Shaping a helical minibinder to fit a bacterial surface layer protein

Exposed aromatic rings need something to cover them, while charged side chains resist being buried without a partner. This site, on a surface layer protein A domain-containing protein from Bacilli, mixed both kinds of chemistry across loops and helical segments. The structures and outcomes below all came from computational modelling, so they are plausible predictions that have not been checked by measurement.

The target sequence: MLRKNILPLTSMVLVLGLSGLATQVEPVKASTYGNGDVVTVPKNMQGTWYSYDRDAHDGKKITFGAHTVNGKIIYTQDKNVISDYFNGKIKNQKKFDQVTKNWMSGKTTTMKNDTFYEIDPWVTFEKWSLYRVTPQTINGQKQNILVYTSRYDGGNYYRSKKLAKQMKDYKFEKVNYTM

The 71-residue starting binder: YEEELREVAEEILKKYPGVSDDDFEDLVEDLAEVFIEMLGFGYNPKRAIFYLRRNGKSAVRRLKAKKRARE

Predicted starting complex, target first:
Amino acid sequence: MLRKNILPLTSMVLVLGLSGLATQVEPVKASTYGNGDVVTVPKNMQGTWYSYDRDAHDGKKITFGAHTVNGKIIYTQDKNVISDYFNGKIKNQKKFDQVTKNWMSGKTTTMKNDTFYEIDPWVTFEKWSLYRVTPQTINGQKQNILVYTSRYDGGNYYRSKKLAKQMKDYKFEKVNYTM
Amino acid sequence: YEEELREVAEEILKKYPGVSDDDFEDLVEDLAEVFIEMLGFGYNPKRAIFYLRRNGKSAVRRLKAKKRARE
Repeated sequence: MLRKNILPLTSMVLVLGLSGLATQVEPVKASTYGNGDVVTVPKNMQGTWYSYDRDAHDGKKITFGAHTVNGKIIYTQDKNVISDYFNGKIKNQKKFDQVTKNWMSGKTTTMKNDTFYEIDPWVTFEKWSLYRVTPQTINGQKQNILVYTSRYDGGNYYRSKKLAKQMKDYKFEKVNYTM
Repeated sequence: YEEELREVAEEILKKYPGVSDDDFEDLVEDLAEVFIEMLGFGYNPKRAIFYLRRNGKSAVRRLKAKKRARE
């Protein structure tokens, strides 16, 4: 059963996989501004999320694309670029700021056995904006929510505005909202 | 750098209607806390002030979280 369904899908996956393996996806190269590879957002996190939770970091709406958050490209970041920035070693700061204003730094991190996506503006001292998708039961139905956690606050985003308005500041019992 | 931090707090009060004049001293304390942490990393003080001035939204979020914790 799985093999028969996979043969047509596997042939397409093998073609895509061989294309991926044999054609090698061209990685985003590091630049003078410290960016590395483009970060891929998990599919279950992609799309638009809504919140009426007063503890939600980014207000009422956040949108993830495959490699973006709110239209800004997510790259891995060389840790030295932030130290260089704050120590005055960036020679053309005006250009640095212009180039990086549309960039977010991103990485995965593990906390209390959960995997989070840490995603922050390029120049951020407080690198603590953590996101994860987790299922929760709401009105008797399992639904994915987006949990935002930071050093100072944490809250929920929902797939619909109606649900976000209904839930407001509700906090789920076994979800960690603070670090 | 206290005067510069107070200037940043004033700019934040003008820009973000979710904070009030009653929050001013708490906002100054928040900015000073982050500033001191940045100096603990060895960062240049003027660069740290520039960062705080540009990131007022973060300061407002921290202040609101601290106020809720006191409720």

Each design was made from, and compared with, the best so far, called the incumbent. Mutations were always in the binder, and target residues are identified as such.

The first design changed Tyr51 to Trp, Arg62 to Phe and Arg68 to Trp, all in the binder's third helix. Tyr51 had packed against target Phe86, Thr124 and Phe125, hydrogen bonding to the Phe125 backbone and Glu126. Arg62 and Arg68 had formed salt bridges with target Glu126 and Asp55, respectively. It came out far behind in the prediction, with no reliable binding arrangement. Aromatic rings cannot replace salt bridges, and the larger Trp51 may also have fitted poorly.

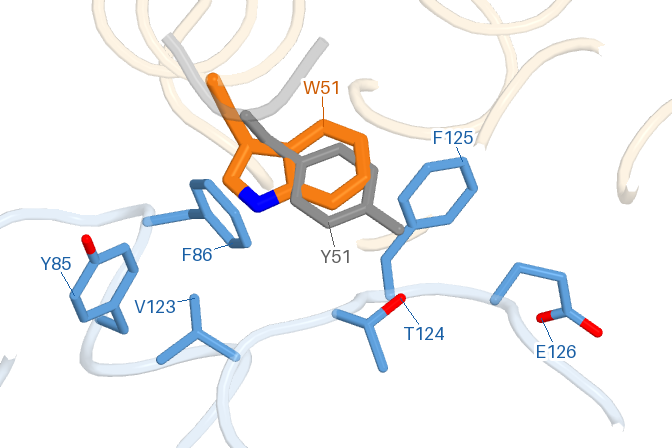
Tyr51 to Trp near target Phe86, Phe125 and Glu126, with the old side chain gray, the new one orange and target residues blue. Throughout, dashed lines are the polar contacts of just the one model drawn; a bond that most other predictions lack is treated as absent in the text.

Next came Val34 to Ile, in the second helix, and Tyr51 to Pro. Both old residues had touched target Phe125. The prediction put this design far behind and could not place it with confidence. Proline was the likelier cause, since it removes the ring and disrupts helical hydrogen bonding.

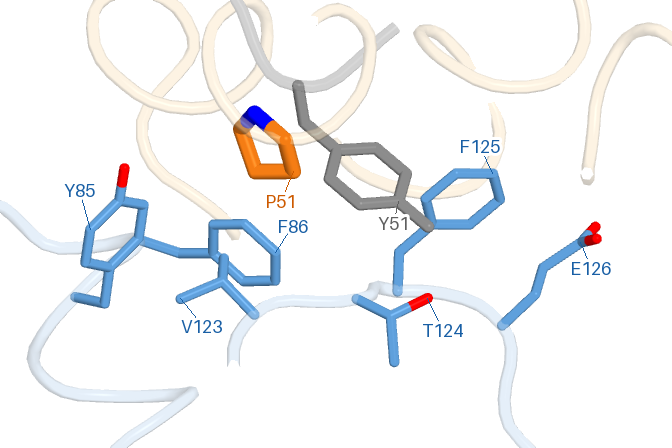
Tyr51 to Pro near target Phe86, Thr124 and Phe125.

Another design combined Glu37 to Leu, Tyr51 to Phe and Arg68 to His. Glu37, in the second helix, had rested against target Phe125 and paired with Arg151, while the other two held the contacts already described. Again the result was far behind, without a dependable pose. Two charges and the tyrosine hydroxyl vanished together, so the hydroxyl's own worth remained unknown.

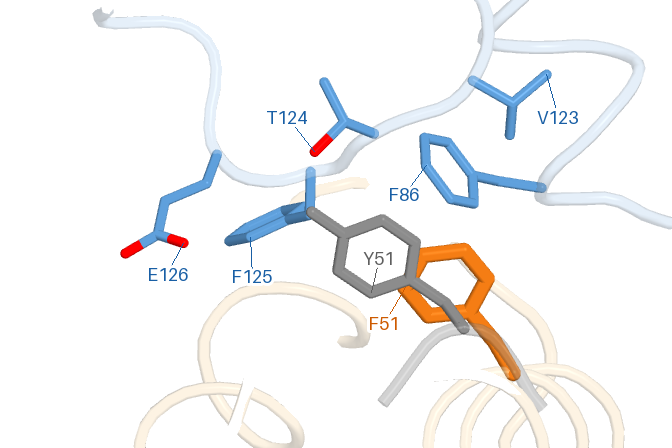
Tyr51 to Phe beside target Phe86, Phe125 and Glu126.

Arg47 to Val was tried with Arg62 to Met and Arg68 to Trp. Binder Arg47, in the third helix, had packed on target Phe86 and hydrogen bonded to Gln93 and the Tyr85 backbone. This design fell far behind, and its placement was uncertain. Losing the salt bridges from positions 62 and 68 offered one explanation.

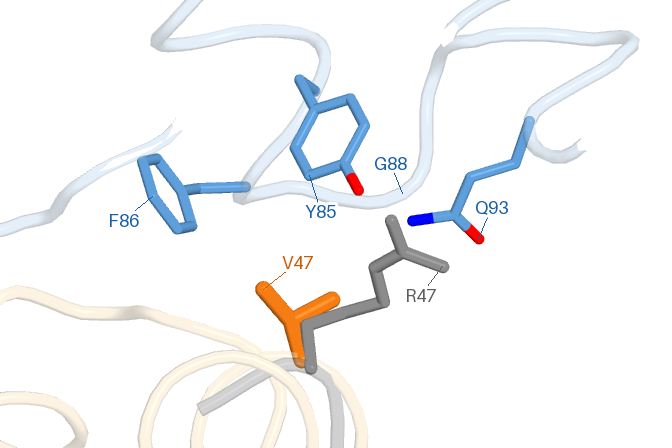
Arg47 to Val near target Tyr85, Phe86 and Gln93.

Tyr43 to Ser and Arg61 to Val followed. Tyr43, in the loop between the second and third helices, had touched target Ser83, Phe86 and Phe125. Arg61, in the third helix, had lain against target His57 and paired with Asp153. The design came out behind, with no trustworthy pose. Both replacements were probably too short to reach the old partners.

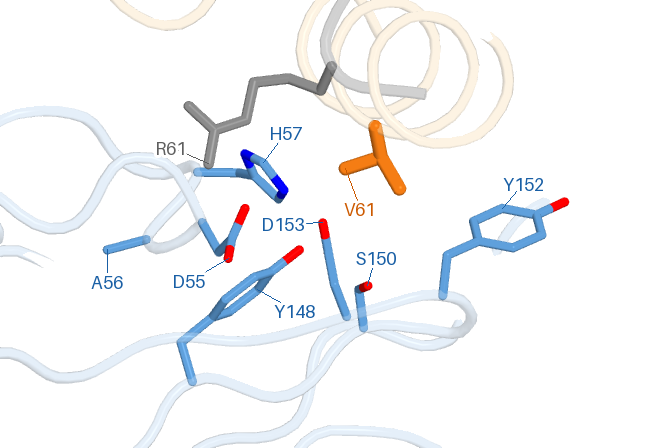
Arg61 to Val near target His57 and Asp153.

The next pair was Phe41 to Tyr and Phe50 to Lys. Phe41, in the second helix, had packed on target Phe125, whereas Phe50, in the third, only grazed target Tyr85 and Gln93. This design came out ahead in the prediction, and both mutations entered the incumbent. Tyr41 kept the ring contact, and Lys50 brushed target Gln93. The contacts did not explain the gain, though more polar side chains may have suited the interface's edge.

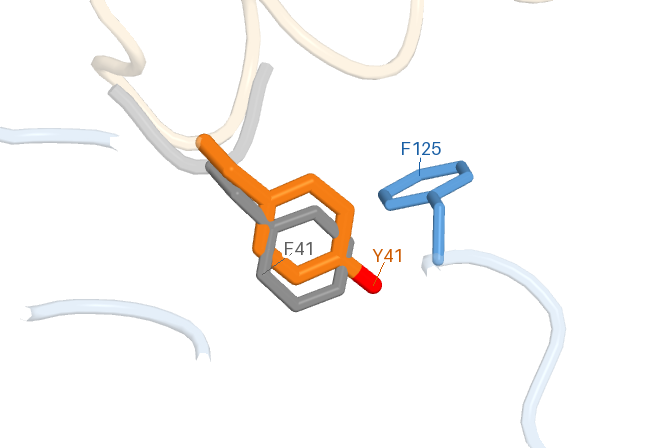
Phe41 to Tyr beside target Phe125.

Gly42 to Ala was then paired with Arg47 to Lys. Gly42, in the loop, had lightly touched target Asn87, and Arg47 now packed on target Phe86 and Gly88 while bonding to Gln93. The prediction left this design far behind, with no convincing pose. Glycine allows backbone turns that alanine resists, so loop strain was possible, although the lysine could also have contributed.

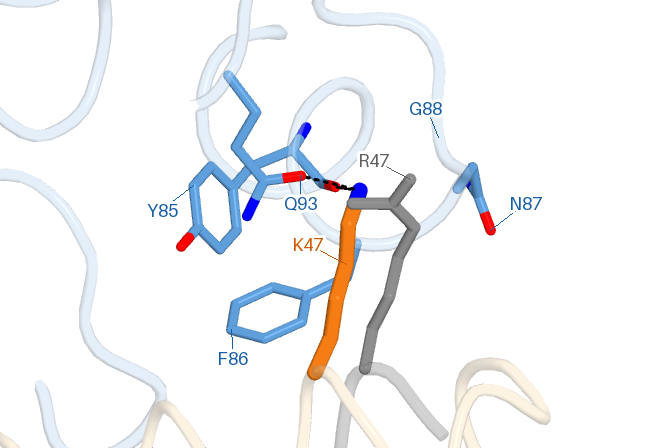
Arg47 to Lys near target Phe86, Gly88 and Gln93.

Arg61 to Asn and Ala65 to Ile altered the third helix where Arg61 lay against target His57 and Ala65 just reached target Tyr152. The design came out behind. Ile65 packed against target His57, Tyr152 and Asp153, but Asn61 scarcely reached His57. The extra packing apparently did not make up for the arginine's length and charge, or was itself a poor fit beside an aspartate.

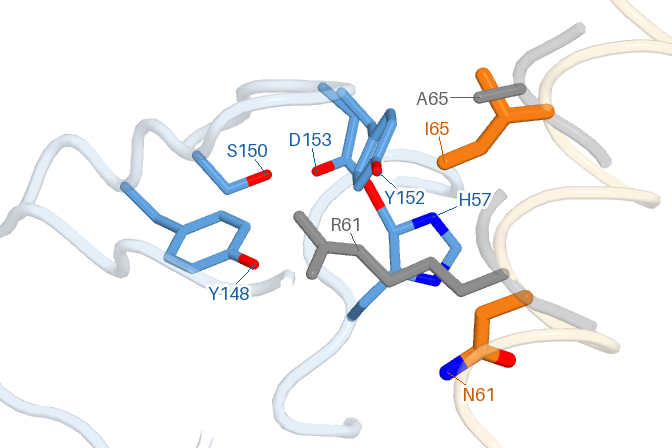
Arg61 to Asn and Ala65 to Ile near target His57, Tyr152 and Asp153.

Glu37 to Tyr, Arg54 to Gln and Ser58 to Pro came together. Glu37 had paired with target Arg151. In the third helix, binder Arg54 had paired with target Asp97, and Ser58 had skimmed target Glu126. This design landed far behind and could not be positioned reliably. A proline within the helix and the loss of the Glu37 charge were both plausible causes.

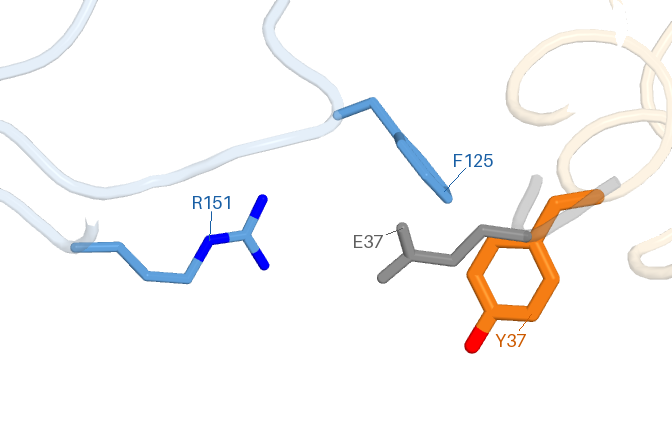
Glu37 to Tyr near target Phe125 and Arg151.

Asn55 to Gln and Ala69 to Arg changed two third-helix residues that had no consistent target contact. The prediction placed this design ahead, and it became the incumbent. Arg69 packed on target Tyr152 and hydrogen bonded to its backbone, Gln55 brushed target Glu126, and binder Arg62 gained packing against that glutamate. Longer side chains probably extended the interface at little cost, though their separate contributions were unknown.

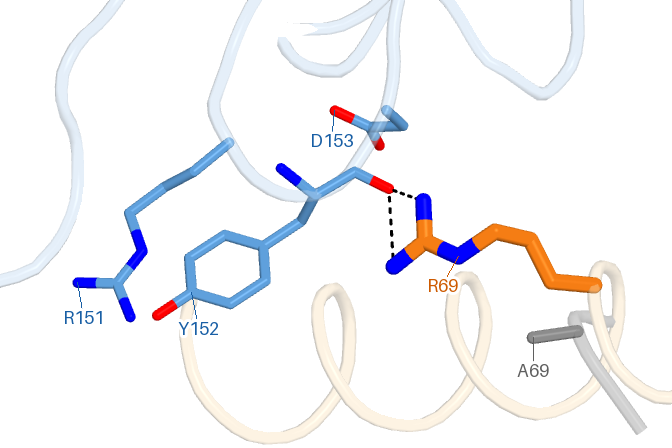
Ala69 to Arg near target Arg151, Tyr152 and Asp153.

Then came Glu37 to Phe and Ser58 to Arg, replacing the partner of target Arg151 and a small residue near target Glu126. It came out far behind, lacking a credible pose. An arginine near a glutamate looks attractive, but it may have been crowded here, and Phe37 could not form the old salt bridge.

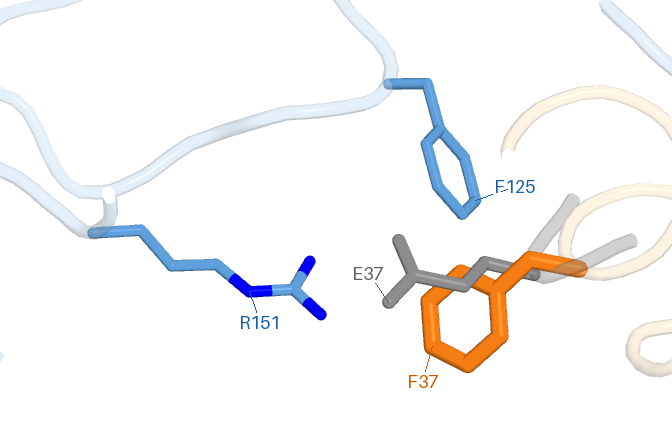
Glu37 to Phe beside target Phe125 and Arg151.

Tyr41 to Trp and Ser58 to Met enlarged the residues on target Phe125 and near target Glu126, respectively. This design finished behind the incumbent. The new side chains had the same partners, and binder Arg61 gained a salt bridge to target Asp153, but binder Tyr51 and Arg62 lost their packing on target Glu126. The added bulk may have disturbed that region.

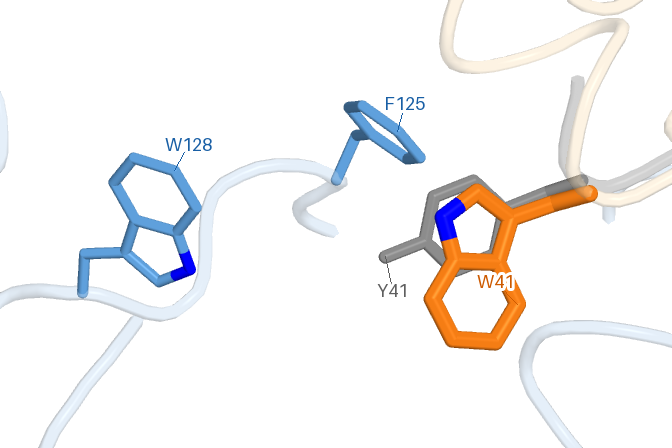
Tyr41 to Trp near target Phe125 and Trp128.

Tyr43 to Leu, Ala65 to Leu and Arg68 to Lys followed. Tyr43 had touched target Ser83, Phe86 and Phe125; Ala65, target Tyr152 and Asp153; and Arg68, target Arg54 and Asp55. The design came out far behind, with its binding arrangement unresolved. Keeping the charge at 68 was not enough in this combination, perhaps because Leu43 covered less surface or Leu65 needed more room.

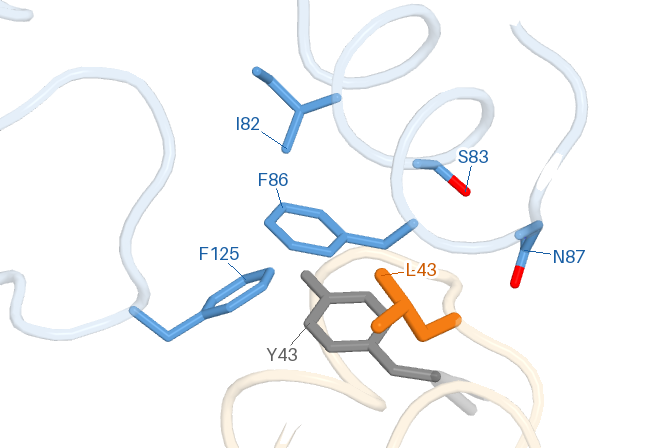
Tyr43 to Leu near target Ser83, Phe86 and Phe125.

The next design changed Arg47 to Gly, Ala48 to Val and Arg54 to Val. Binder Arg47 had packed along target Phe86, Asn87 and Gly88 and bonded to Gln93. Its neighbor Ala48 had no stable contact, and binder Arg54 had hydrogen bonded to target Tyr85. It came out ahead in the prediction, and all three mutations were carried forward.

Gly47 and Val54 touched the target only lightly, but Val48 took over from binder Asn44 a backbone-to-backbone hydrogen bond with target Phe86. Binder Asn44, Lys50 and Tyr51 gained packing on target Asn87, Gln93 and Tyr85, respectively. Meanwhile, Val34 lost target Phe125, and Tyr51 lost its bond to target Glu126. Removing long side chains may have let the helix settle closer, though no single mutation could be credited.

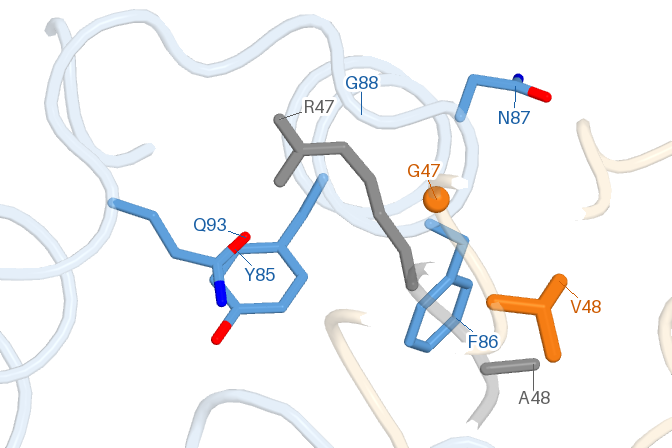
Arg47 to Gly and Ala48 to Val near target Tyr85, Phe86, Asn87 and Gly88.

Glu37 to Tyr returned alongside Tyr43 to Phe, changing the partner of target Arg151 and the ring against target Ser83, Phe86 and Phe125. The prediction put this design behind. Tyr37 still packed on target Phe125 and hydrogen bonded to Arg151, while Phe43 kept both target phenylalanines and traded Ser83 for Asn87. A neutral hydrogen bond was probably a poor substitute for the salt bridge, and the missing hydroxyl at 43 may also have mattered.

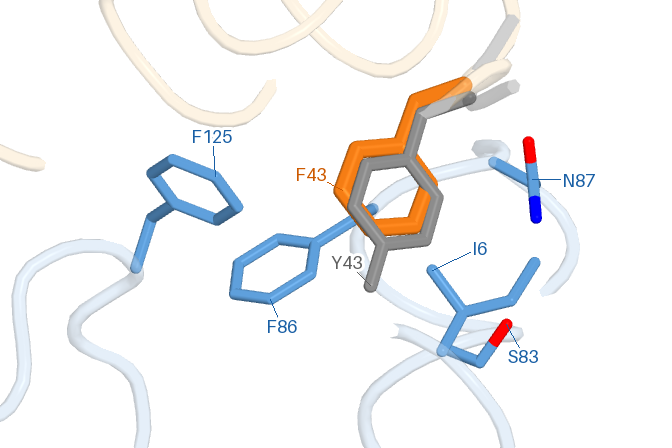
Tyr43 to Phe near target Ser83, Phe86, Asn87 and Phe125.

Gly47 to Tyr was combined with Gln55 to Phe. Gly47 had skimmed target residues 86 to 88, and Gln55 by now hydrogen bonded to the target Val123 backbone. This design came out far behind. Tyr47 packed on target Phe86, Gly88 and Gln93, but the backbone bond to Phe86 reverted from Val48 to Asn44, and Phe55 only grazed target Val123. Bulk at 47 may have undone the closer fit, while phenylalanine could not replace glutamine's hydrogen bond.

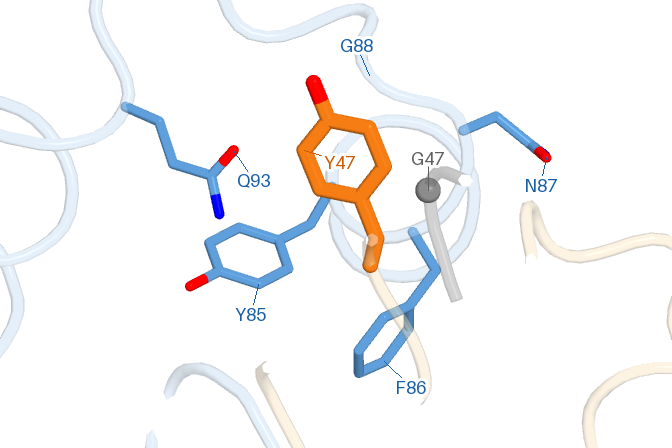
Gly47 to Tyr beside target Phe86, Gly88 and Gln93.

Tyr43 to Ile and Lys50 to Arg changed the loop's aromatic contact and the residue packed on target Gln93. The result fell far behind, and the binder shifted on the target. Ile43 kept target Ser83 and Phe86 but missed Phe125. Arg50 bonded to the target Phe86 backbone, while Val48 lost its bond there and Tyr51 left target Tyr85. New hydrogen bonds from the loop to target Asn87 apparently did not compensate.

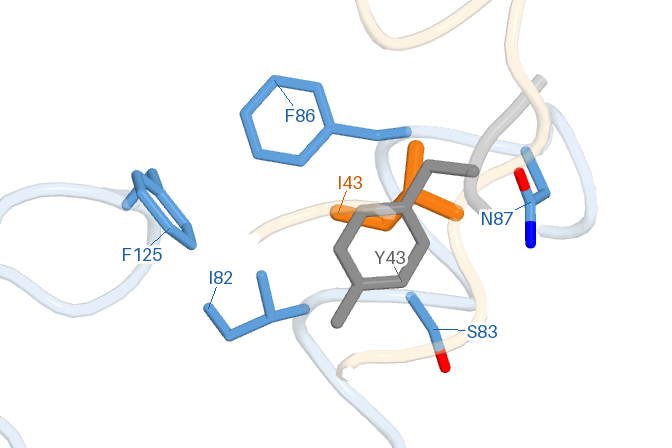
Tyr43 to Ile near target Ser83, Phe86 and Phe125.

Met38 to Leu, in the second helix, was paired with Tyr43 to Leu. Both old residues had spanned target Phe86 and Phe125. This design came out far behind in the prediction. Leu38 reached only Phe125, and Leu43 lost target Ser83. Despite some gains elsewhere, the Val48 backbone bond disappeared, as did Glu37's packing on target Phe125 and Tyr51's on Tyr85. The shorter, branched leucines probably fitted the paired rings less well.

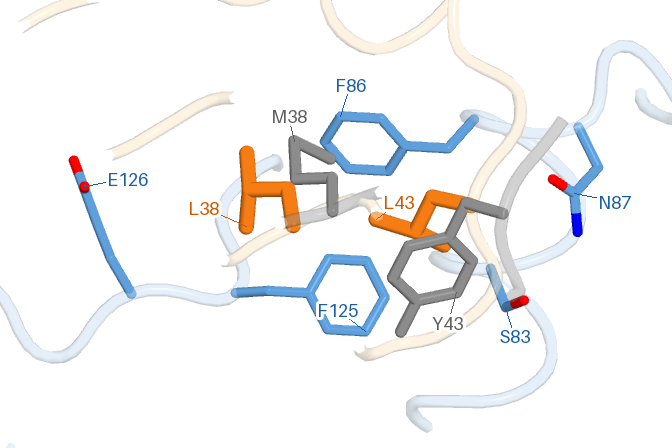
Met38 to Leu and Tyr43 to Leu near target Ser83, Phe86 and Phe125.

The best design overall therefore carried Phe41 to Tyr, Arg47 to Gly, Ala48 to Val, Phe50 to Lys, Arg54 to Val, Asn55 to Gln and Ala69 to Arg. It came out far ahead of the start in the prediction, with a confidently modelled interface.

Its sequence: YEEELREVAEEILKKYPGVSDDDFEDLVEDLAEVFIEMLGYGYNPKGVIKYLRVQGKSAVRRLKAKKRRRE

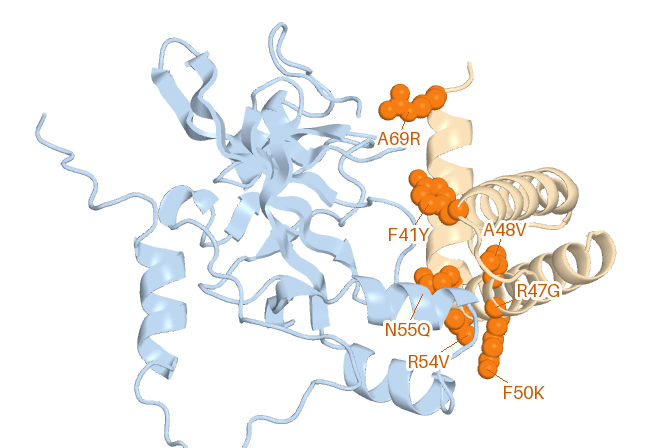
The whole final complex, with the target pale blue, the binder pale orange and side chains that differ from the start shown as orange spheres.

The predictions favored covering target Phe86 and Phe125 with flexible Met38 and the rings of Tyr43 and Tyr51, with Tyr41 also on Phe125. Nearby, they favored glycine at binder position 47, valines at 48 and 54, and a backbone hydrogen bond from Val48 to target Phe86. Lys50 against target Gln93 and Gln55 reaching the target Val123 backbone supplied the polar border.

Elsewhere they favored complementary charges: binder Glu37 for target Arg151, Arg61 for Asp153, Arg62 for Glu126, and Arg68 for Asp55 and Asp153. Small Ser58 and Ala65 sat against target Trp128 and Tyr152, respectively, with Arg69 bonding to the latter's backbone. They disfavored prolines in the third helix, aliphatic replacements for Tyr43, added bulk at 47, 58 or 65, and trading these salt bridges for hydrophobic side chains. Because every design changed several residues at once, these preferences were inferred from combinations.